# Mutating a nanobody against a HEPN domain-containing protein

The target is a HEPN domain-containing protein.

Target sequence: MKDEVKNWIDSARYDFETAENLFASGRYIYTVFMCHLSLEKMIKAKIEEITGKAPPRSHDLEYLLSIAGLSPDKEAEIFISEISNLSIVTRYPGDFHRMLKDFSKVRTEFILNKTKEIIEWIKKCLTP

Starting nanobody, numbered sequentially along the chain: QVQLQESGGGLVQPGGSLRLSCAASGSISSFNGVGWYRQAPGKQREQVATILSSGSIDYADSVKGRFTISRDNAKNTVYLQMNSLKPEDTAVYYCNARKYLTIFRPLESWGQGTQVTVSS

Computed backbone of the complex, before any changes:
């Protein structure tokens, strides 16, 4: 495994563990943000593996997925599309209360668990 | 959709106890959250306790230390043990189950409710 690919994987793991800690602390908005970021980095790990080049500086998971040559099942494809379209974090206070309502504990745990499943699936798509 | 039926409500004196049961027509182990809500006259429905598929539990602050939620997956039943009951706990108690097909597509089921009245 190339050092660059390993760095993406290690950083994605760090972000996902951060999401887990934030969930345990009841910080659901930022749990979802860290889920999105960890998926982005895992997809970028695959892009770097297959191209040998730095991944695009995009946050668009659907775009990155297409470049990575990954073929997730339908359930995972829908999840990636939906989390990519979430309004996750903003600097504007008006969005804060909307986001609190949007990210219940039950919904956030669903997102956290699905993120973990997809990260593990992407890891299996990487050459050992 | 699962059908939910509550039982165990009734009249009780302050400081008393009741145990609510919620029988589901199908498996509750596949739901992301199962639990209890309540609605007092003139108030909005509020969460009381939810047990997540992971086993993690979320209690409303007003009931912590007095109420305990549990489930029996083999019997497709959710329980709410209510101790140290107060007049403020008087409400219709509803069982709820929620499953996410996707982030934006919840499936949600509600029971018809069971009345709990706490008065001297």
């Amino acid at each position: 495994m190339k050092d660059e690919v390993k760095n993406w994987i290690d950083s994605a793991r760090y972000d996902f563990e951060t999401a887990e800690n934030l969930f345990a602390s009841g910080r659901y908005i930022y749990t979802v943000f860290m889920c999105h970021l960890s998926l982005e980095k895992m997809i970028k790990a695959k892009i770097e593996e297959i191209t040998g080049k730095a991944p695009p500086r995009s946050h668009d998971l659907e775009y990155l997925l297409s470049i990575a040559g990954l073929s997730p099942d339908k359930e995972a494809e829908i999840f990636i599309s939906e989390i990519s379209n979430l309004s996750i974090v903003t600097r504007y206070p008006g969005d804060f209360h909307r986001m609190l309502k949007d990210f219940s504990k039950v919904r956030t745990e669903f997102i956290l668990n699905k993120t973990k499943e997809i990260i593990e699936w992407i890891k299996k798509c990487l050459t050992p | 959709q699962v059908q939910l039926q509550e039982s165990g409500g009734g009249l009780v004196q302050p400081g008393g106890s009741l145990r609510l049961s919620c029988a589901a027509s199908g498996s509750i182990s596949s739901f992301n959250g199962v639990g209890w809500y309540r609605q007092a006259p003139g108030k909005q429905r509020e969460q009381v306790a939810t047990i997540l598929s992971s086993g993690s539990i979320d209690y409303a602050d007003s009931v912590k230390g007095r109420f305990t939620i549990s489930r029996d997956n083999a019997k497709n039943t959710v329980y709410l043990q209510m101790n140290s009951l107060k007049p403020e706990d008087t409400a219709v108690y509803y069982c709820n189950a929620r499953k996410y097909l996707t982030i934006f597509r919840p499936l949600e089921s509600w029971g018809q409710g069971t009345q709990v009245t706490v008065s001297s």

All structures and binding effects here are inferred by computation, not observed.

## Step 1: Leu52Lys and Ser54Lys

In the binder's CDR2, Leu52 rests against target Lys105, Val106 and Glu109, while Ser54 hydrogen-bonds to that glutamate. How would you characterise binding after these mutations?

Prediction: Greatly impaired. No reliable pose emerges, so the starting nanobody remains the working design. Replacing leucine with a positive charge beside target Lys105 may be costly.

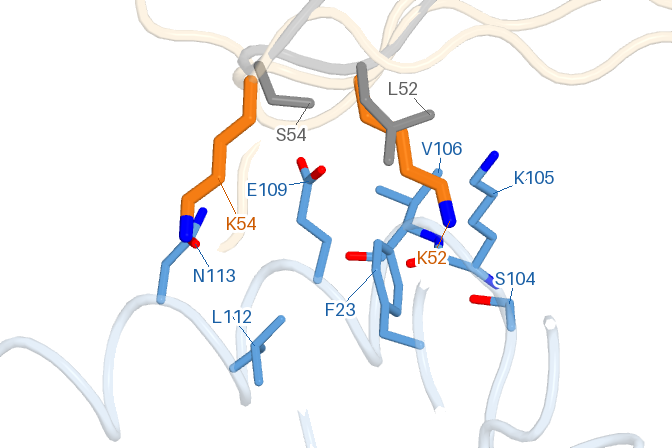
Leu52Lys and Ser54Lys, overlaid on the earlier pose near target Lys105, Val106 and Glu109, with old side chains gray, new ones orange and target residues blue. Throughout, dashed lines are the polar contacts of just the one model drawn; the text goes by what most predictions agree on, which may be fewer bonds.

## Step 2: Thr50Arg and Ile103Phe

Binder Thr50, in CDR2, grazes target Val106. CDR3's Ile103 nestles among target Phe79, Glu82, Ile83, Leu86, Phe110 and Ile111, its backbone hydrogen-bonding to Glu82 and Arg107. Can this variant out-bind the working design?

Prediction: No, it falls far short. The complex cannot be modelled confidently. Phenylalanine may overfill the largely hydrophobic pocket, though the bulky arginine could also be responsible.

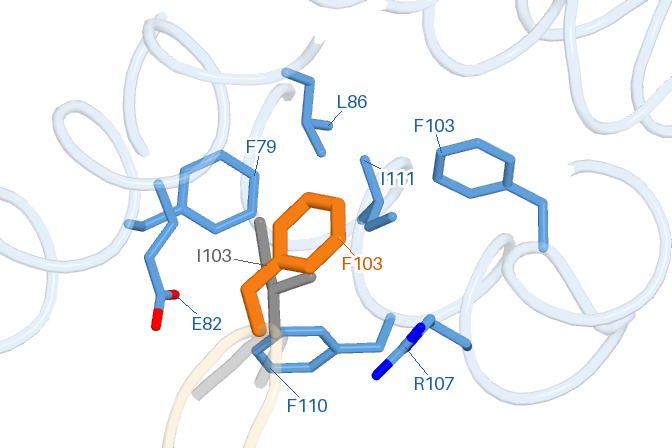
Ile103Phe with target Phe79, Glu82, Leu86 and Phe110.

## Step 3: Tyr100Trp and Ile103Tyr

CDR3's Tyr100 lies against target Val106, Arg107 and Phe110, and binder Ile103 fills the pocket. Could you assess whether these mutations make a better or worse binder?

Prediction: A much worse binder. Again no dependable pose appears. Both side chains grow, suggesting crowding at either site.

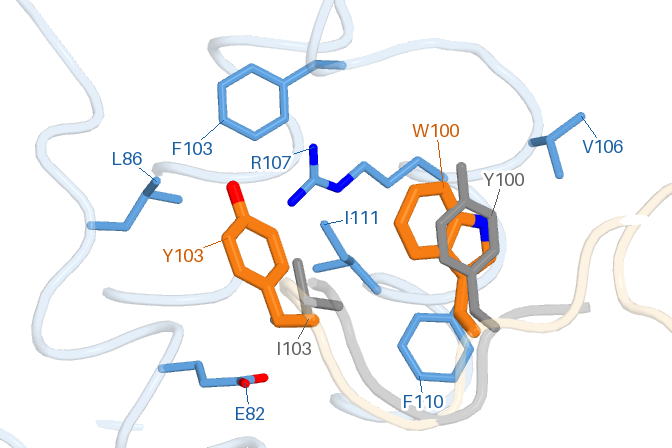
Ile103Tyr and Tyr100Trp with target Glu82, Val106, Arg107 and Phe110.

## Step 4: Ser54Asn and Thr102Tyr

Binder Ser54 hydrogen-bonds to target Glu109, while CDR3's Thr102 touches target Ile78 and hydrogen-bonds to Glu82. How would you describe the effect on binding?

Prediction: Severely impaired. Binder Asn54 and Ser53 both bond to Glu109, but Tyr102 keeps only Ile78. Binder Ile103 gains packing with Arg107 while losing Leu86 and Phe110, and Ser56 loses its bond to target Lys105. Giving up threonine's short reach to Glu82 is a plausible cause.

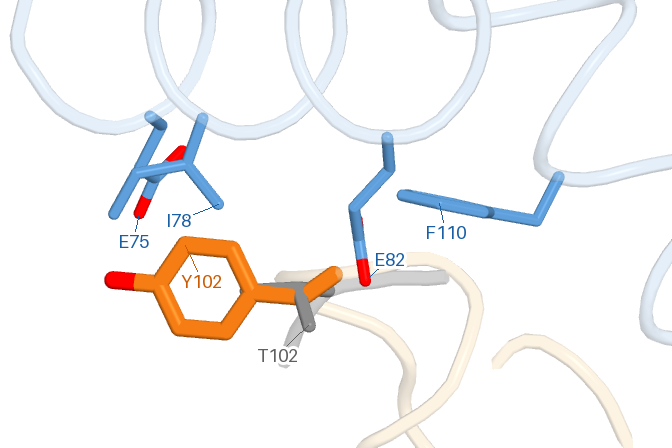
Thr102Tyr with target Ile78, Glu82 and Phe110.

## Step 5: Ile57Met and Ile103Val

CDR2's Ile57 only brushes target Lys105, whereas binder Ile103 sits deep in the pocket. Can this pair beat the working design?

Prediction: No, it ties. Met57 makes a backbone hydrogen bond to Lys105. Val103 loses target Ile83 and Leu86 but packs against Arg107 and keeps both backbone bonds. Valine, branched like isoleucine, apparently fills enough of the pocket. The working design stays.

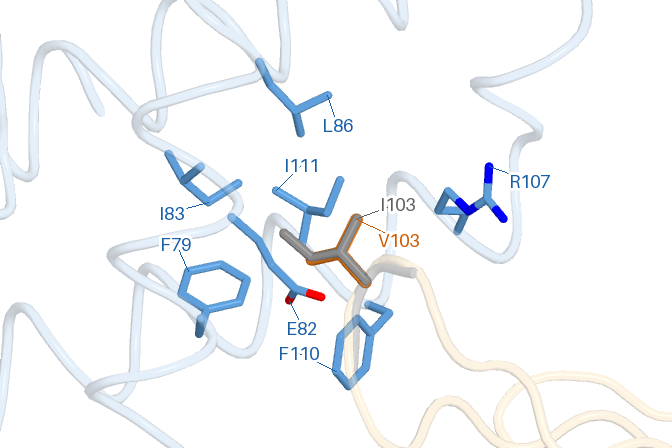
Ile103Val with target Phe79, Ile83, Phe110 and Ile111.

## Step 6: Thr102Met and Phe104Tyr

Binder Thr102 contacts target Ile78 and Glu82, and CDR3's Phe104 leans on target Glu82 and Leu86. Would you judge the variant a better or worse binder?

Prediction: A worse binder. Tyr104 keeps its packing and adds a backbone bond to Glu82, but Met102 only skims the surface. Methionine has no hydroxyl to offer Glu82, which again points to threonine's importance.

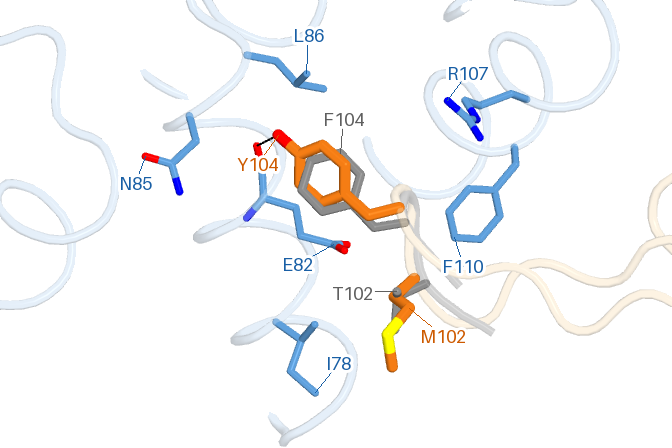
Phe104Tyr and Thr102Met with target Ile78, Glu82 and Leu86.

## Step 7: Ile57Phe and Asp58Val

In CDR2, Ile57 grazes target Lys105 and Asp58 packs against it. How would you characterise the binding outcome?

Prediction: Essentially unchanged. Val58 still meets the lysine and Phe57 bonds to it through the backbone, while binder Ser56 loses its bond. The negative charge at position 58 seems dispensable here. Neither mutation is kept.

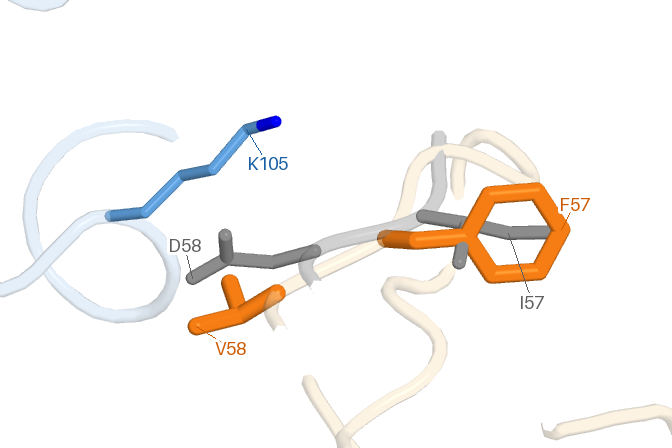
Asp58Val and Ile57Phe with target Lys105.

## Step 8: Ser56Ala and Ile103Met

CDR2's Ser56 hydrogen-bonds to target Lys105, and binder Ile103 occupies the pocket. Can this variant bind more tightly than the working design?

Prediction: No, it falls short. Ala56 makes no lasting contact, and Met103 keeps the pocket contacts except target Phe110. Ser56's bond vanished harmlessly in step 7, so flexible, unbranched methionine may be the larger problem.

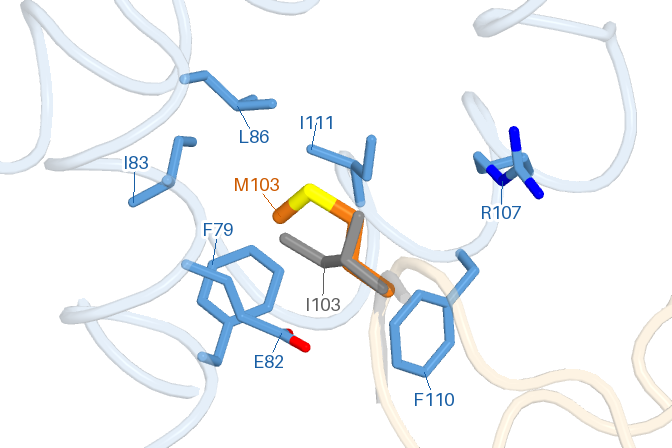
Ile103Met with target Phe79, Ile83, Phe110 and Ile111.

## Step 9: Ser53Ala and Phe104Asn

CDR2's Ser53 lightly touches target Glu109, and binder Phe104 rests on target Glu82 and Leu86. Could you weigh whether these mutations make a better or worse binder?

Prediction: A better binder. Ala53 still grazes Glu109. Asn104 gives up Leu86, keeps Glu82 and hydrogen-bonds to target Arg107. A small amide may suit this charged rim better than a ring, though alanine could contribute. Both mutations enter the working design.

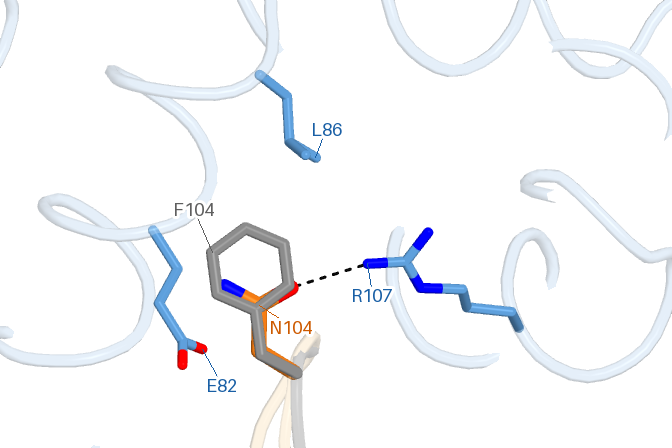
Phe104Asn with target Glu82, Leu86 and Arg107.

## Step 10: Arg98Gln and Pro106Leu

In CDR3, Arg98 just reaches target Ser104, and Pro106 has no persistent contact. How would you describe binding after this pair?

Prediction: Improved. Gln98 packs against target Val106, while binder Leu106 stays clear of the target. Binder Ser56 loses its Lys105 bond, and Ile103 loses Phe110. Removing a positive charge near target Lys105 and Arg107 may help, as might freeing the loop from proline. Both mutations are carried forward.

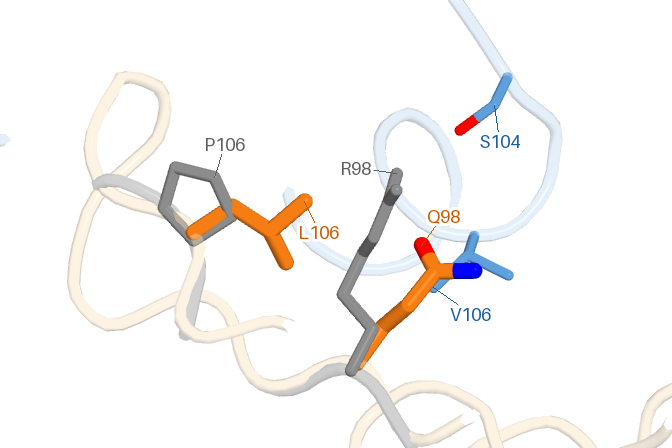
Arg98Gln and Pro106Leu with target Ser104 and Val106.

## Step 11: Ser56Ala and Leu101Asp

Binder Ser56 now only brushes target Glu109, and CDR3's Leu101 grazes target Phe110. Can this variant outdo the working design?

Prediction: No, it falls far behind. Neither new residue holds a contact. Binder Tyr100 loses target Val106, and Thr102 trades Ile78 and its Glu82 bond for Glu75. A charge in place of leucine may displace the loop.

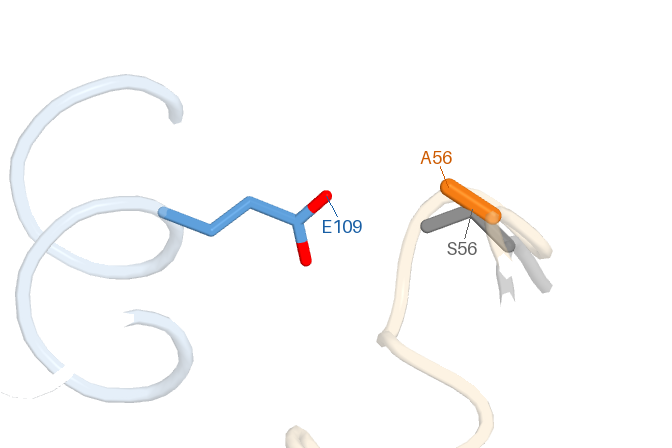
Ser56Ala with target Glu109.

## Step 12: Leu52Asp and Tyr100Asp

Binder Leu52 covers target Lys105, Val106 and Glu109, and Tyr100 covers target Val106, Arg107 and Phe110. Would you expect a better or worse binder?

Prediction: A far worse binder. No trustworthy pose results. Despite the positive residues nearby, short, charged aspartates probably cannot replace the nonpolar cover over Val106 and Phe110.

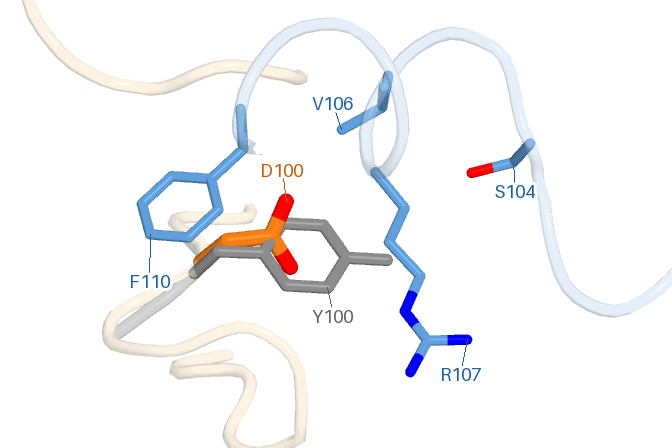
Tyr100Asp with target Val106, Arg107 and Phe110.

## Step 13: Ile57Leu and Asn104Leu

Binder Ile57 now has no stable contact, while Asn104 touches target Glu82 and bonds to Arg107. How would you characterise the effect on binding?

Prediction: About unchanged. Leu104 swaps the Arg107 bond for a backbone bond to Glu82. CDR2 gains bonds to target Lys105 but loses backbone bonds to Glu109, and binder Gln98 leaves Val106. These trades may cancel, and the working design stands.

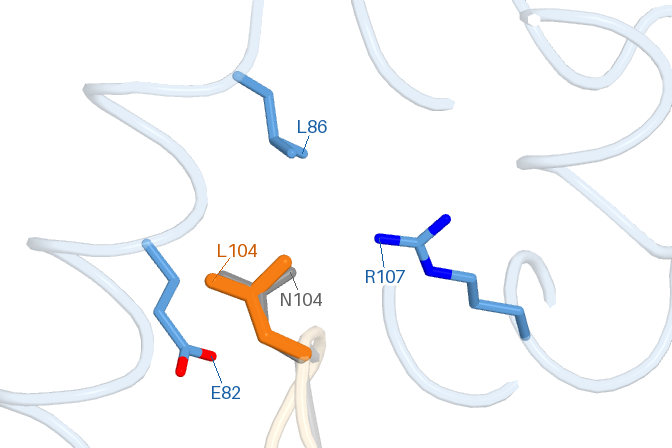
Asn104Leu with target Glu82, Leu86 and Arg107.

## Step 14: Ser54Lys and Asn104Gln

Binder Ser54 bonds to target Glu109 through side chain and backbone, and Asn104 contacts target Glu82 and Arg107. Can this variant out-bind the working design?

Prediction: No, it draws level. Lys54 packs against target Glu109 and Asn113, and Gln104 keeps only Glu82. The lost hydrogen bonds appear inessential, and the tolerated Lys54 makes Leu52Lys the likelier culprit in step 1. Neither mutation is adopted.

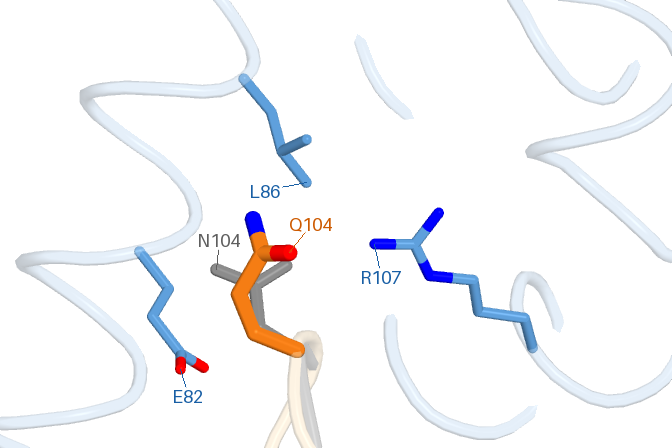
Asn104Gln with target Glu82, Leu86 and Arg107.

## Step 15: Tyr100Phe and Ile103Val

Binder Tyr100 lies on target Val106, Arg107 and Phe110, with Ile103 in the pocket. Could you assess whether these mutations make a better or worse binder?

Prediction: Neither; it stays comparable. Phe100 keeps the same partners, suggesting that the ring matters more than the hydroxyl. Val103 exchanges target Ile83 and Leu86 for Phe110. The working design is retained.

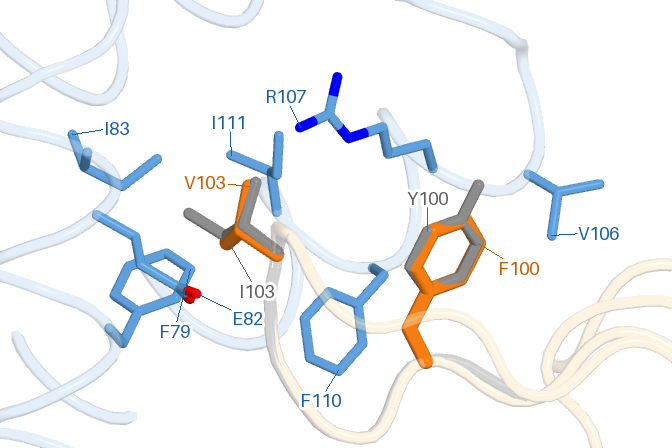
Ile103Val and Tyr100Phe with target Phe79, Val106, Arg107 and Phe110.

## Step 16: Gln98Glu and Asn104Leu

Binder Gln98 packs against target Val106, and Asn104 meets target Glu82 and Arg107. How would you describe the binding outcome?

Prediction: Much the same. Glu98 only skims Val106, and Leu104 again bonds to Glu82 through its backbone. A negative charge at position 98 brings no evident gain, and neither mutation is kept.

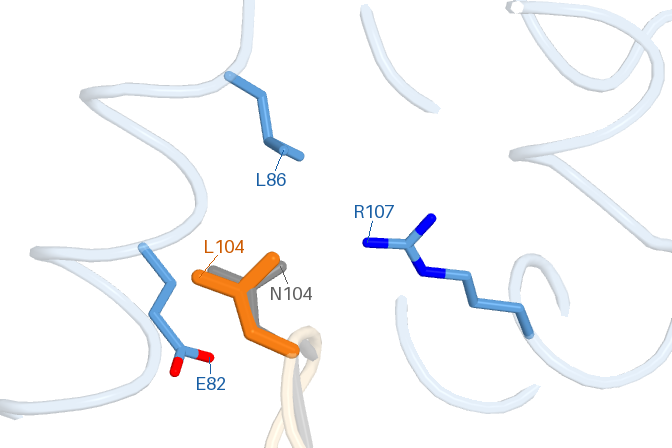
Asn104Leu with target Glu82, Leu86 and Arg107.

## What this target wants

The best design, from step 10, carries Ser53Ala, Arg98Gln, Phe104Asn and Pro106Leu. Its interface is modelled confidently, and it is predicted to bind better than the start.

Final sequence: QVQLQESGGGLVQPGGSLRLSCAASGSISSFNGVGWYRQAPGKQREQVATILASGSIDYADSVKGRFTISRDNAKNTVYLQMNSLKPEDTAVYYCNAQKYLTINRLLESWGQGTQVTVSS

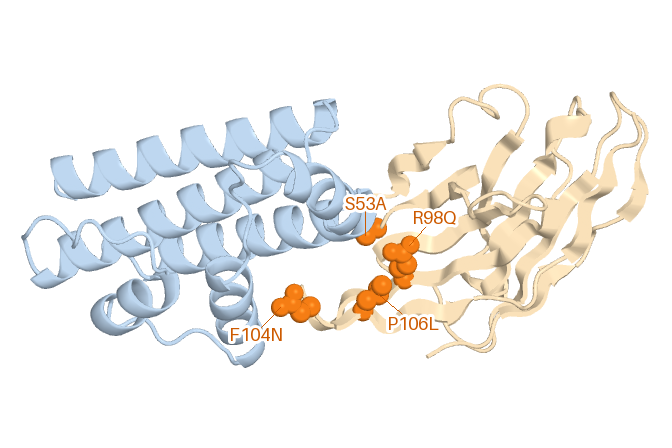
The final complex, with target pale blue, binder pale orange and mutated side chains as orange spheres.

Because mutations came in pairs, each position's preference is an inference. The predictions favor isoleucine or valine at binder position 103, between the target helices bearing Phe79 and Ile111, with backbone bonds to Glu82 and Arg107. They also favor threonine at 102 to bond with target Glu82, tyrosine or phenylalanine at 100 over Val106 and Phe110, and leucine at 52 against Val106.

The edges are more forgiving. Binder positions 53 and 54 bond to target Glu109 and Asp58 forms a salt bridge with Lys105, yet 54, 57 and 58 accept substitutions. Asparagine, glutamine or leucine serves at binder position 104, and glutamine or glutamate at 98.

The predictions argue against charges at binder positions 52, 100 and 101, bulkier residues at 102, and aromatic rings or methionine at 103.